# Side-chain swaps in a minibinder against a SufE family protein

The target is a bacterial SufE family protein.

Target sequence: MTWTFDYVPRVPPTLARYIARFQAADRDTRLESLLDLSRRLPPLPESFAAEAEREAHRVAECQTPVFLWAAREGGVVRLAADVPRESPTVRGFVALLVTTLDGATPAEIAAVPDDLLHELRLDDALGMLRTQGLSAIVRRIKRIANSA

Starting binder sequence: DRERERRLEEAAVERQARRLGKEDDPEFVFALSDALLIFFLRNPGGDPDLDTFERIAERVLERFRR

Computed backbone of the complex, before any changes:
């Protein structure tokens, strides 16, 4: 049995599972999951922490100081990020992105919806301003993944 | 109602940021907004008084003054 007539690039399976879980959950459960994720953001490698050009990695669209390292490496995209612990909703969403998209192919990242926050049903829970900043992070990752 | 809680959060953020001279500090504003979101998540249907909002805002401010 093969799927040879209609291949459509897909998001990484781990991200697809989060989307399904968040869509099935109520608002409070989604927020609790986000807070739990905030504790699982991988620590920034020491080499990135000492980088002199740290400010160049700031996502200017975010009011929270989000710093994002993204690069294509060996056919995949590598991601790392730093977000203040005082912003656990932002930190949780960034942790979701890093853990599900680090090591993904550009095609898998291209398949990530531009409106991912809506697909996770986080737009009504977090409000417009947080949603706008977080969507900019998604767009930035997709832009880097698909650059030459 | 979660909509009522959201309106209370927005009003409290504006009031406390102004009181503390932090209305032009977006990192503080969002940290306070997150702290209030967490408070309402853990206290559903709560009707906190002004002192509660002030205590939460002071706690957030302390974390910013390391």
């Amino acid at each position: 049995m093969t799927w040879t007539f209609d291949y459509v690039p897909r998001v990484p399976p781990t991200l697809a599972r989060y989307i399904a879980r968040f869509q099935a959950a109520d608002r409070d459960t989604r927020l609790e999951s986000l807070l739990d994720l905030s504790r699982r953001l991988p620590p920034l490698p020491e080499s990135f922490a000492a980088e002199a050009e740290r400010e160049a990695h700031r996502v200017a669209e975010c009011q929270t100081p989000v710093f994002l390292w993204a690069a294509r490496e060996g056919g995949v995209v590598r991601l790392a990020a730093d977000v203040p612990r005082e912003s656990p909703t932002v930190r949780g969403f960034v942790a979701l992105l890093v853990t599900t998209l680090d090591g993904a192919t550009p095609a898998e990242i291209a398949a990530v919806p531009d409106d991912l926050l809506h697909e996770l049903r986080l737009d009504d829970a977090l409000g417009m301003l947080r949603t706008q900043g977080l969507s900019a992070i998604v767009r930035r990752i997709k832009r880097i993944a698909n650059s030459a | 109602d979660r909509e009522r809680e959201r309106r209370l959060e927005e009003a409290a953020v504006e009031r406390q940021a102004r009181r503390l001279g932090k209305e032009d500090d977006p990192e503080f504003v969002f940290a306070l907004s997150d702290a209030l979101l967490i408070f309402f998540l853990r206290n559903p249907g709560g009707d906190p008084d002004l002192d509660t909002f002030e205590r939460i805002a002071e706690r957030v401010l302390e974390r910013f003054r390391r």

All structures are computed rather than measured, as is every verdict on whether binding rises, falls or holds.

## R to S at position 2

What does serine do at the start of the binder's first helix?

The variant is expected to be a weaker binder. R2 forms a salt bridge with target D28 and lies against target R27, despite their like charges. Serine has no reliable modelled pose, but probably lacks the reach and charge for these contacts.

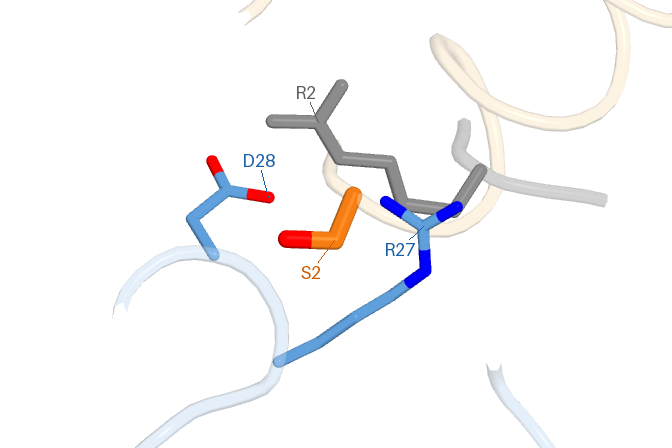
R to S at position 2 near target R27 and D28, with the old side chain gray, the new one orange and target residues blue. Here and below, any dashes link polar atoms that lie close in one sampled model; the description keeps to bonds found in a majority of the models.

## L to W at position 37

Is there room for tryptophan in the binder's second helix?

Predicted affinity decreases sharply. L37 rests against target L31, a hydrophobic pairing. The variant cannot be placed with confidence, so crowding by the large ring is only an inference.

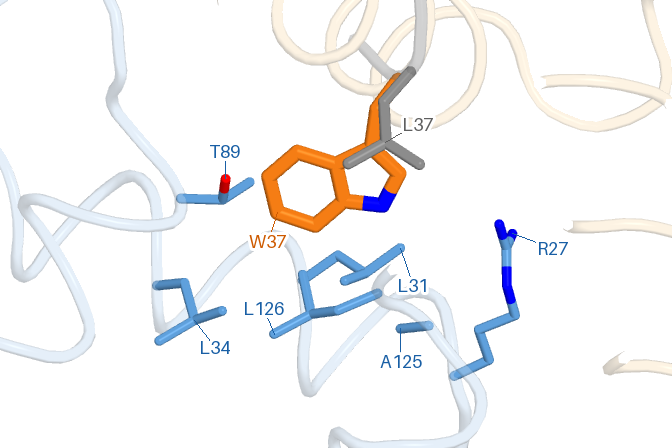
L to W at position 37, with target R27, L31 and T89.

## D to Y at position 34

Can an aromatic ring replace this second-helix acid?

The swap is predicted to destabilize the complex severely. D34 touches the target's S87 to T89 stretch, hydrogen-bonds to the backbone and side chain of T89, and forms a salt bridge with R130. Tyrosine's pose is uncertain, but a bulky, neutral ring is unlikely to reproduce that network.

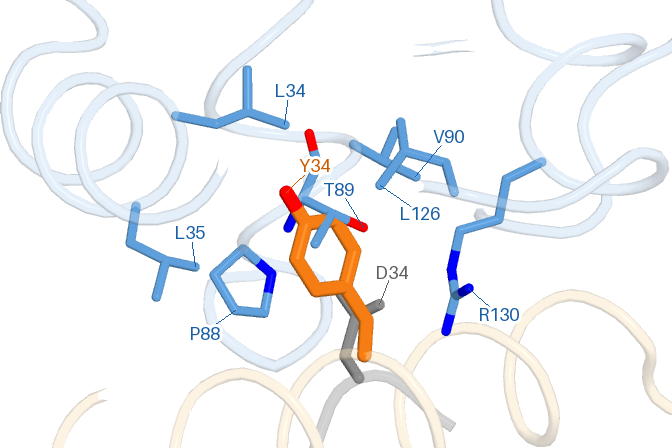
Y replacing D at position 34, overlaid on the parent's pose, with target P88, T89 and R130.

## E to H at position 27

How does histidine fare early in the second helix?

This variant is expected to be a much stronger binder, and it becomes the parent sequence. E27 touches only target P65, whereas H27 lies against both P65 and P84. A flat ring plausibly suits these loop prolines better than a flexible acid. Elsewhere, binder R6 is no longer close to the like-charged target R27, and binder S33 loses a hydrogen bond to target R130.

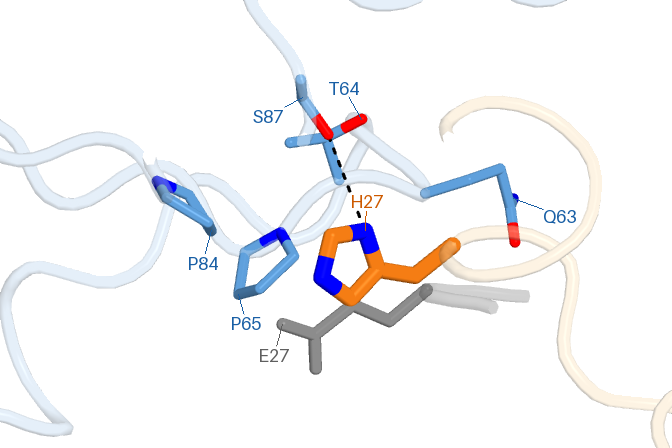
E to H at position 27, with target P65 and P84.

## F to L at position 30

Does this second-helix position need its ring?

Leucine is predicted to be tolerated, though the parent sequence stays. Like F30, it nestles against target Q63, L129 and R130, suggesting that nonpolar bulk is enough. Binder S33 regains its hydrogen bond to target R130, and binder D34 touches target S87 again, without a net predicted gain.

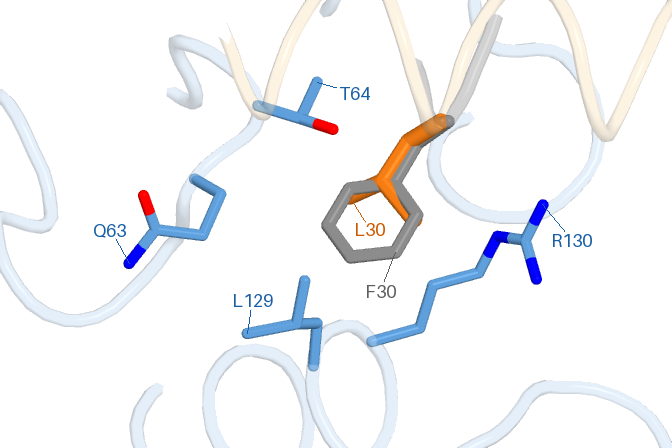
F to L at position 30, with target Q63, L129 and R130.

## D to F at position 34

What about a ring without tyrosine's hydroxyl?

The variant is a far poorer predicted binder, with no dependable pose. Phenylalanine's side chain can offer neither aspartate's hydrogen bonds to target T89 nor its charge to target R130.

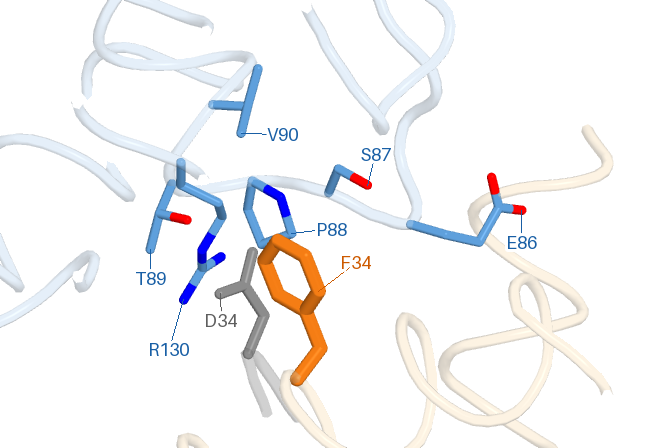
F replacing D at position 34, overlaid on the parent's pose, with target T89 and R130.

## I to W at position 38

What happens when this second-helix residue grows?

The swap is predicted to be highly damaging. I38 sits against L35 on a target helix. Tryptophan may be too large for that fit, although its placement is too uncertain to tell.

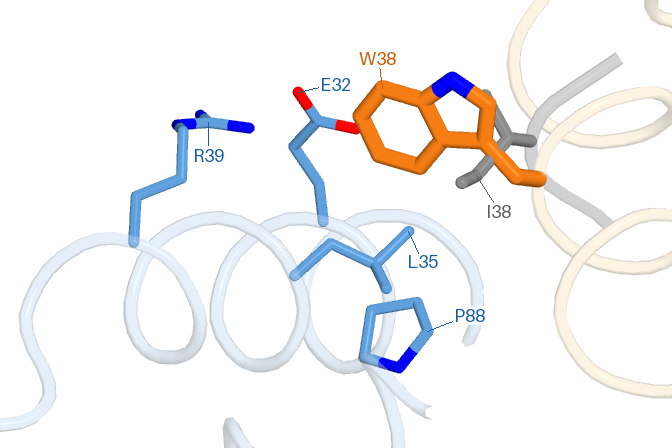
I to W at position 38, with target E32, L35 and P88.

## H to M at position 27

Can a flexible, nonpolar chain stand in for histidine?

Predicted affinity decreases steeply. Methionine keeps the contacts with target P65 and P84 and adds E86. Binder R2 and E9 also gain salt bridges to target D28 and R130, respectively, and binder S33 a hydrogen bond to R130. These contacts do not explain the loss; histidine's ring shape may matter.

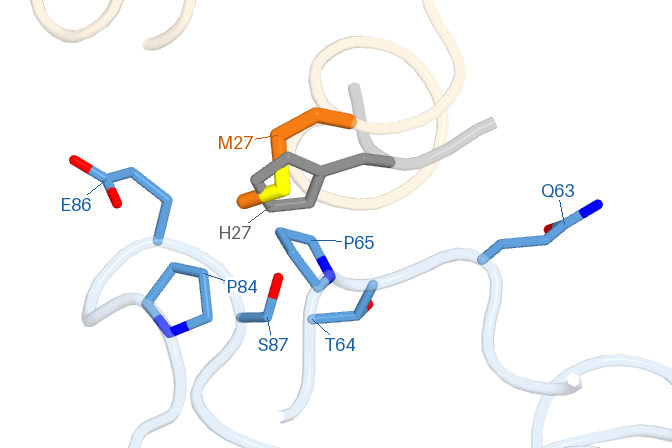
H to M at position 27, with target P65, P84 and E86.

## I to L at position 38

Are these two isomers interchangeable here?

The leucine variant is expected to be a weaker binder. Isoleucine packs against target L35, while leucine only grazes it. Branching next to the backbone seems to put isoleucine's bulk where this surface needs it.

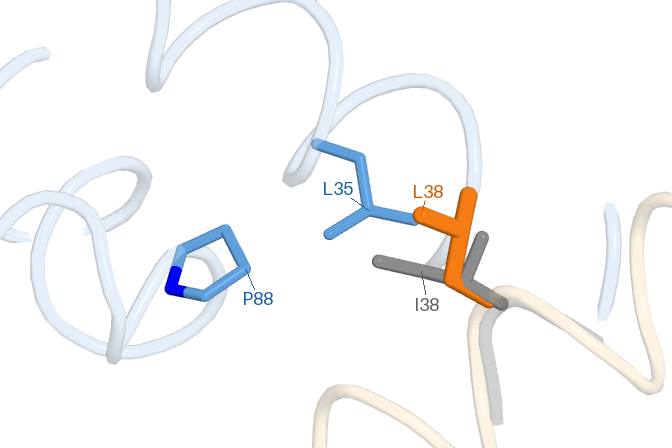
I to L at position 38, with target L35 and P88.

## R to Q at position 63

What follows from removing this charge in the binder's third helix?

Predicted affinity is essentially unchanged, and the parent sequence is kept. Arginine and glutamine both lie against target E86, so a long polar side chain appears sufficient, even beside an acid.

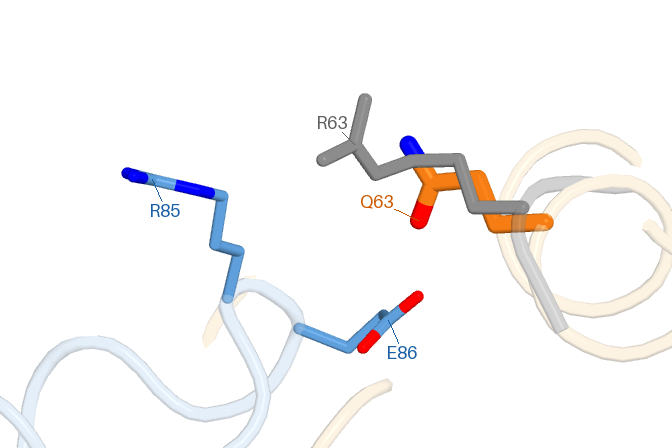
R to Q at binder position 63, with target R85 and E86.

## I to S at position 38

How does a small polar residue fare here?

It is predicted to destabilize the complex greatly. No trustworthy pose emerges, but serine has little nonpolar surface with which to cover target L35 as isoleucine does.

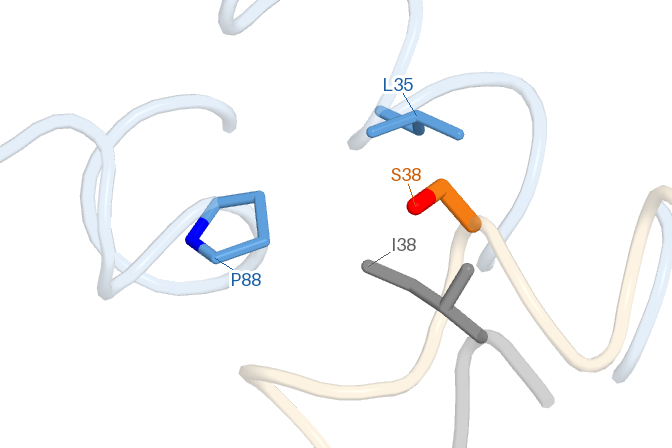
I to S at position 38, with target L35 and P88.

## D to A at position 34

Does a small side chain behave differently from the rings?

This variant, too, is a much poorer predicted binder, and its pose is unresolved. Alanine adds no bulk, so crowding cannot account for all three results. The likely common cause is losing the carboxylate that links target T89 and R130.

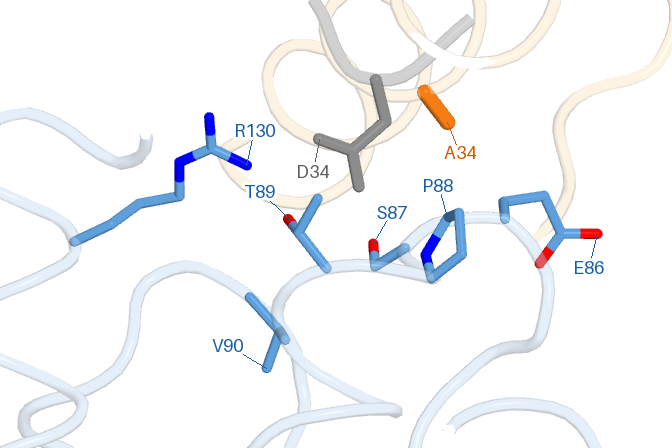
A replacing D at position 34, overlaid on the parent's pose, with target T89 and R130.

## L to N at position 41

Can an amide of similar size replace leucine late in the second helix?

Predicted affinity decreases dramatically. N41 still meets target D28 and L31, but a polar amide is probably a poor partner for L31. The surroundings also shift: binder F30 trades target Q63 and L129 for V90, while binder E9 and S33 gain polar contacts with target R130.

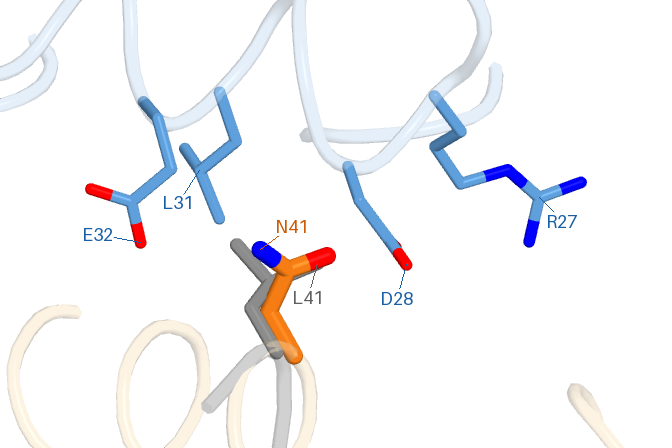
L to N at position 41, with the parent overlaid on the new pose and target D28 and L31 shown.

## L to D at position 37

What does a negative charge do here?

The swap is predicted to be damaging. Aspartate gives up leucine's contact with target L31 and forms a salt bridge with target R27, while binder R6 comes close to that same arginine. The new ion pair apparently does not repay the lost hydrophobic packing.

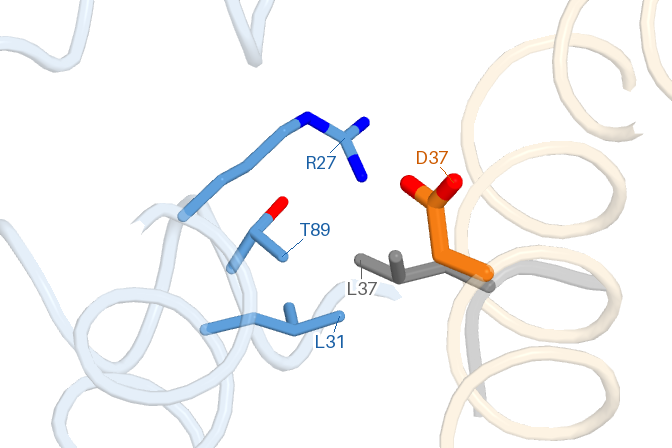
L to D at position 37, with target R27 and L31.

## R to Y at position 42

Can tyrosine take over from this second-helix arginine?

The swap is predicted to be tolerated, with no gain to displace the parent sequence. R42 forms a salt bridge with target E32, whereas tyrosine only brushes target E32 and L35. The salt bridge therefore appears replaceable.

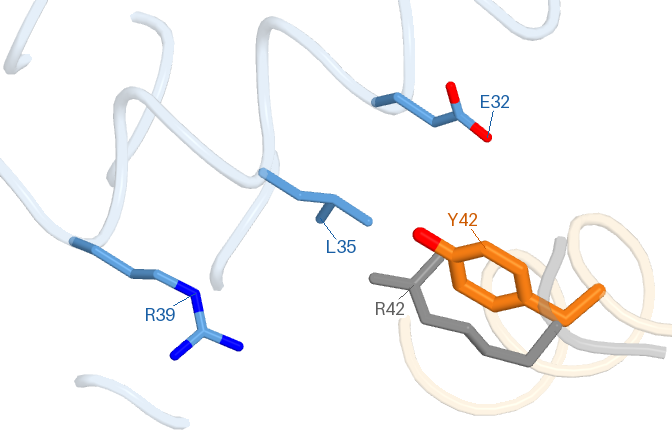
R to Y at position 42, with target E32 and L35.

## R to M at position 42

And what about methionine at the same position?

The variant is expected to be a weaker binder. It loses the salt bridge to target E32 and makes no lasting contact in return. Tyrosine's light touch, or its polar tip, may supply what methionine lacks.

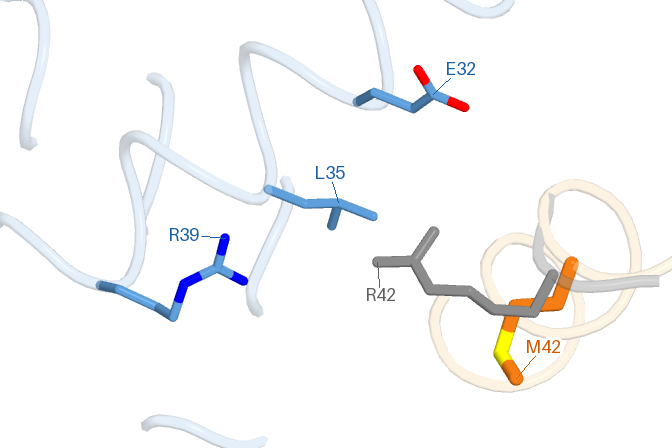
R to M at position 42, with target E32 and L35.

## L to E at position 37

Does a longer acid change the picture?

Glutamate is predicted to be severely damaging, and the complex cannot be modelled with confidence. As with aspartate, a charged group probably makes a poor substitute for leucine beside target L31.

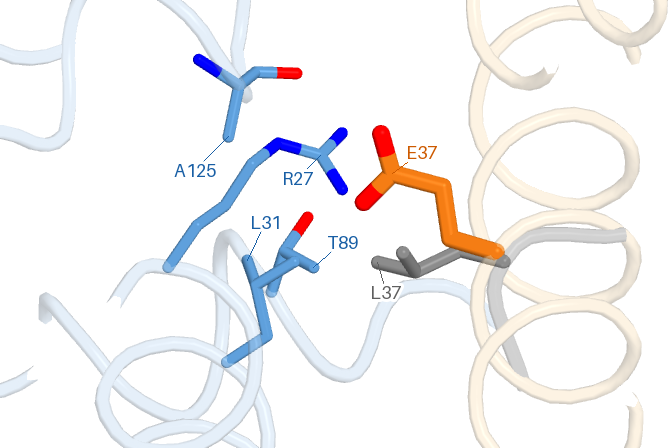
E replacing L at position 37, overlaid on the parent's pose, with target R27 and L31.

## F to Y at position 30

What does adding a hydroxyl to this ring do?

Predicted affinity holds steady, and the parent sequence remains. Tyrosine keeps the contacts with target Q63, L129 and R130. Binder R2 gains a salt bridge to target D28, and binder S33 a hydrogen bond to target R130, with no evident benefit.

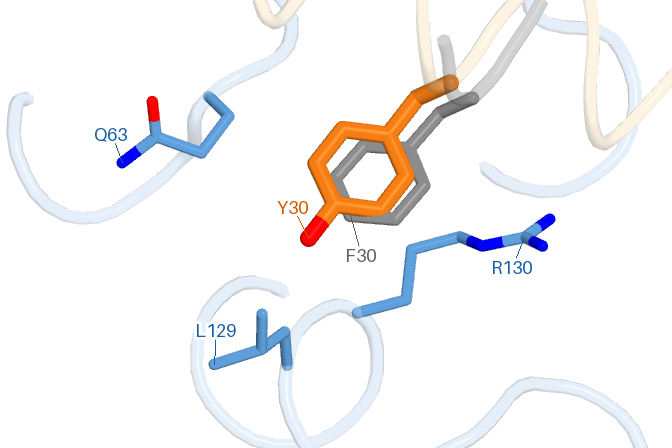
F to Y at position 30, with target Q63, L129 and R130.

## P to M at position 26

What happens when methionine replaces proline early in the second helix?

The swap is predicted to be advantageous and is carried forward. Both residues lie against target Q63, so no new partner explains the gain. The longer side chain may simply fit that loop more closely.

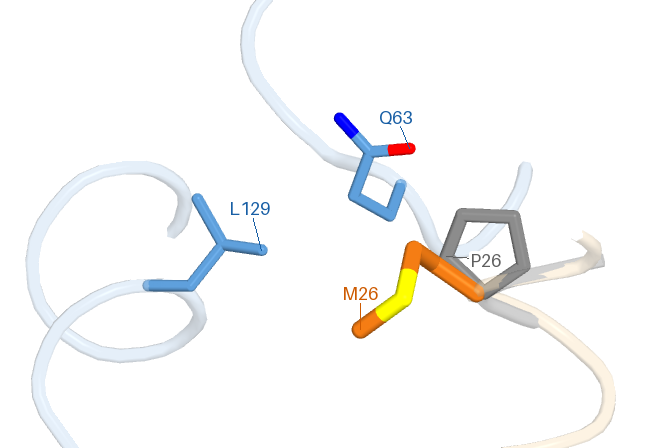
P to M at position 26, with target Q63 and L129.

## What this target wants from a binder

The best design combines E to H at position 27 with P to M at position 26. It has a confidently modelled interface and is expected to be a much stronger binder than the starting design.

Final binder sequence: DRERERRLEEAAVERQARRLGKEDDMHFVFALSDALLIFFLRNPGGDPDLDTFERIAERVLERFRR

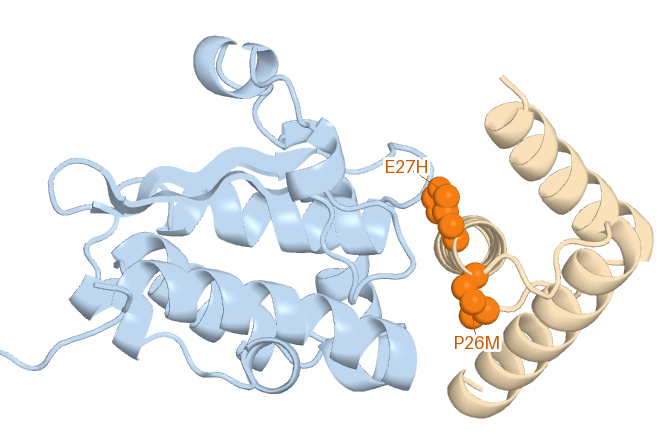
The final complex, with the target pale blue, the binder pale orange and the changed side chains as orange spheres.

The predictions favor an interface carried by the binder's second helix. They call for aspartate at position 34 to engage target T89 and R130, histidine at 27 against target P65 and P84, and methionine over proline at 26 beside target Q63. Binder L37, I38 and L41 supply medium-sized hydrophobic side chains for target L31 and L35, and arginine is preferred to serine at position 2, near target D28.

The models allow more freedom elsewhere in the binder: F, L or Y at position 30, R or Y at 42, and R or Q at 63. They disfavor removing the acid at 34, putting polar or charged residues at 37, 38 or 41, tryptophan at 37 or 38, leucine at 38, and methionine at 27 or 42.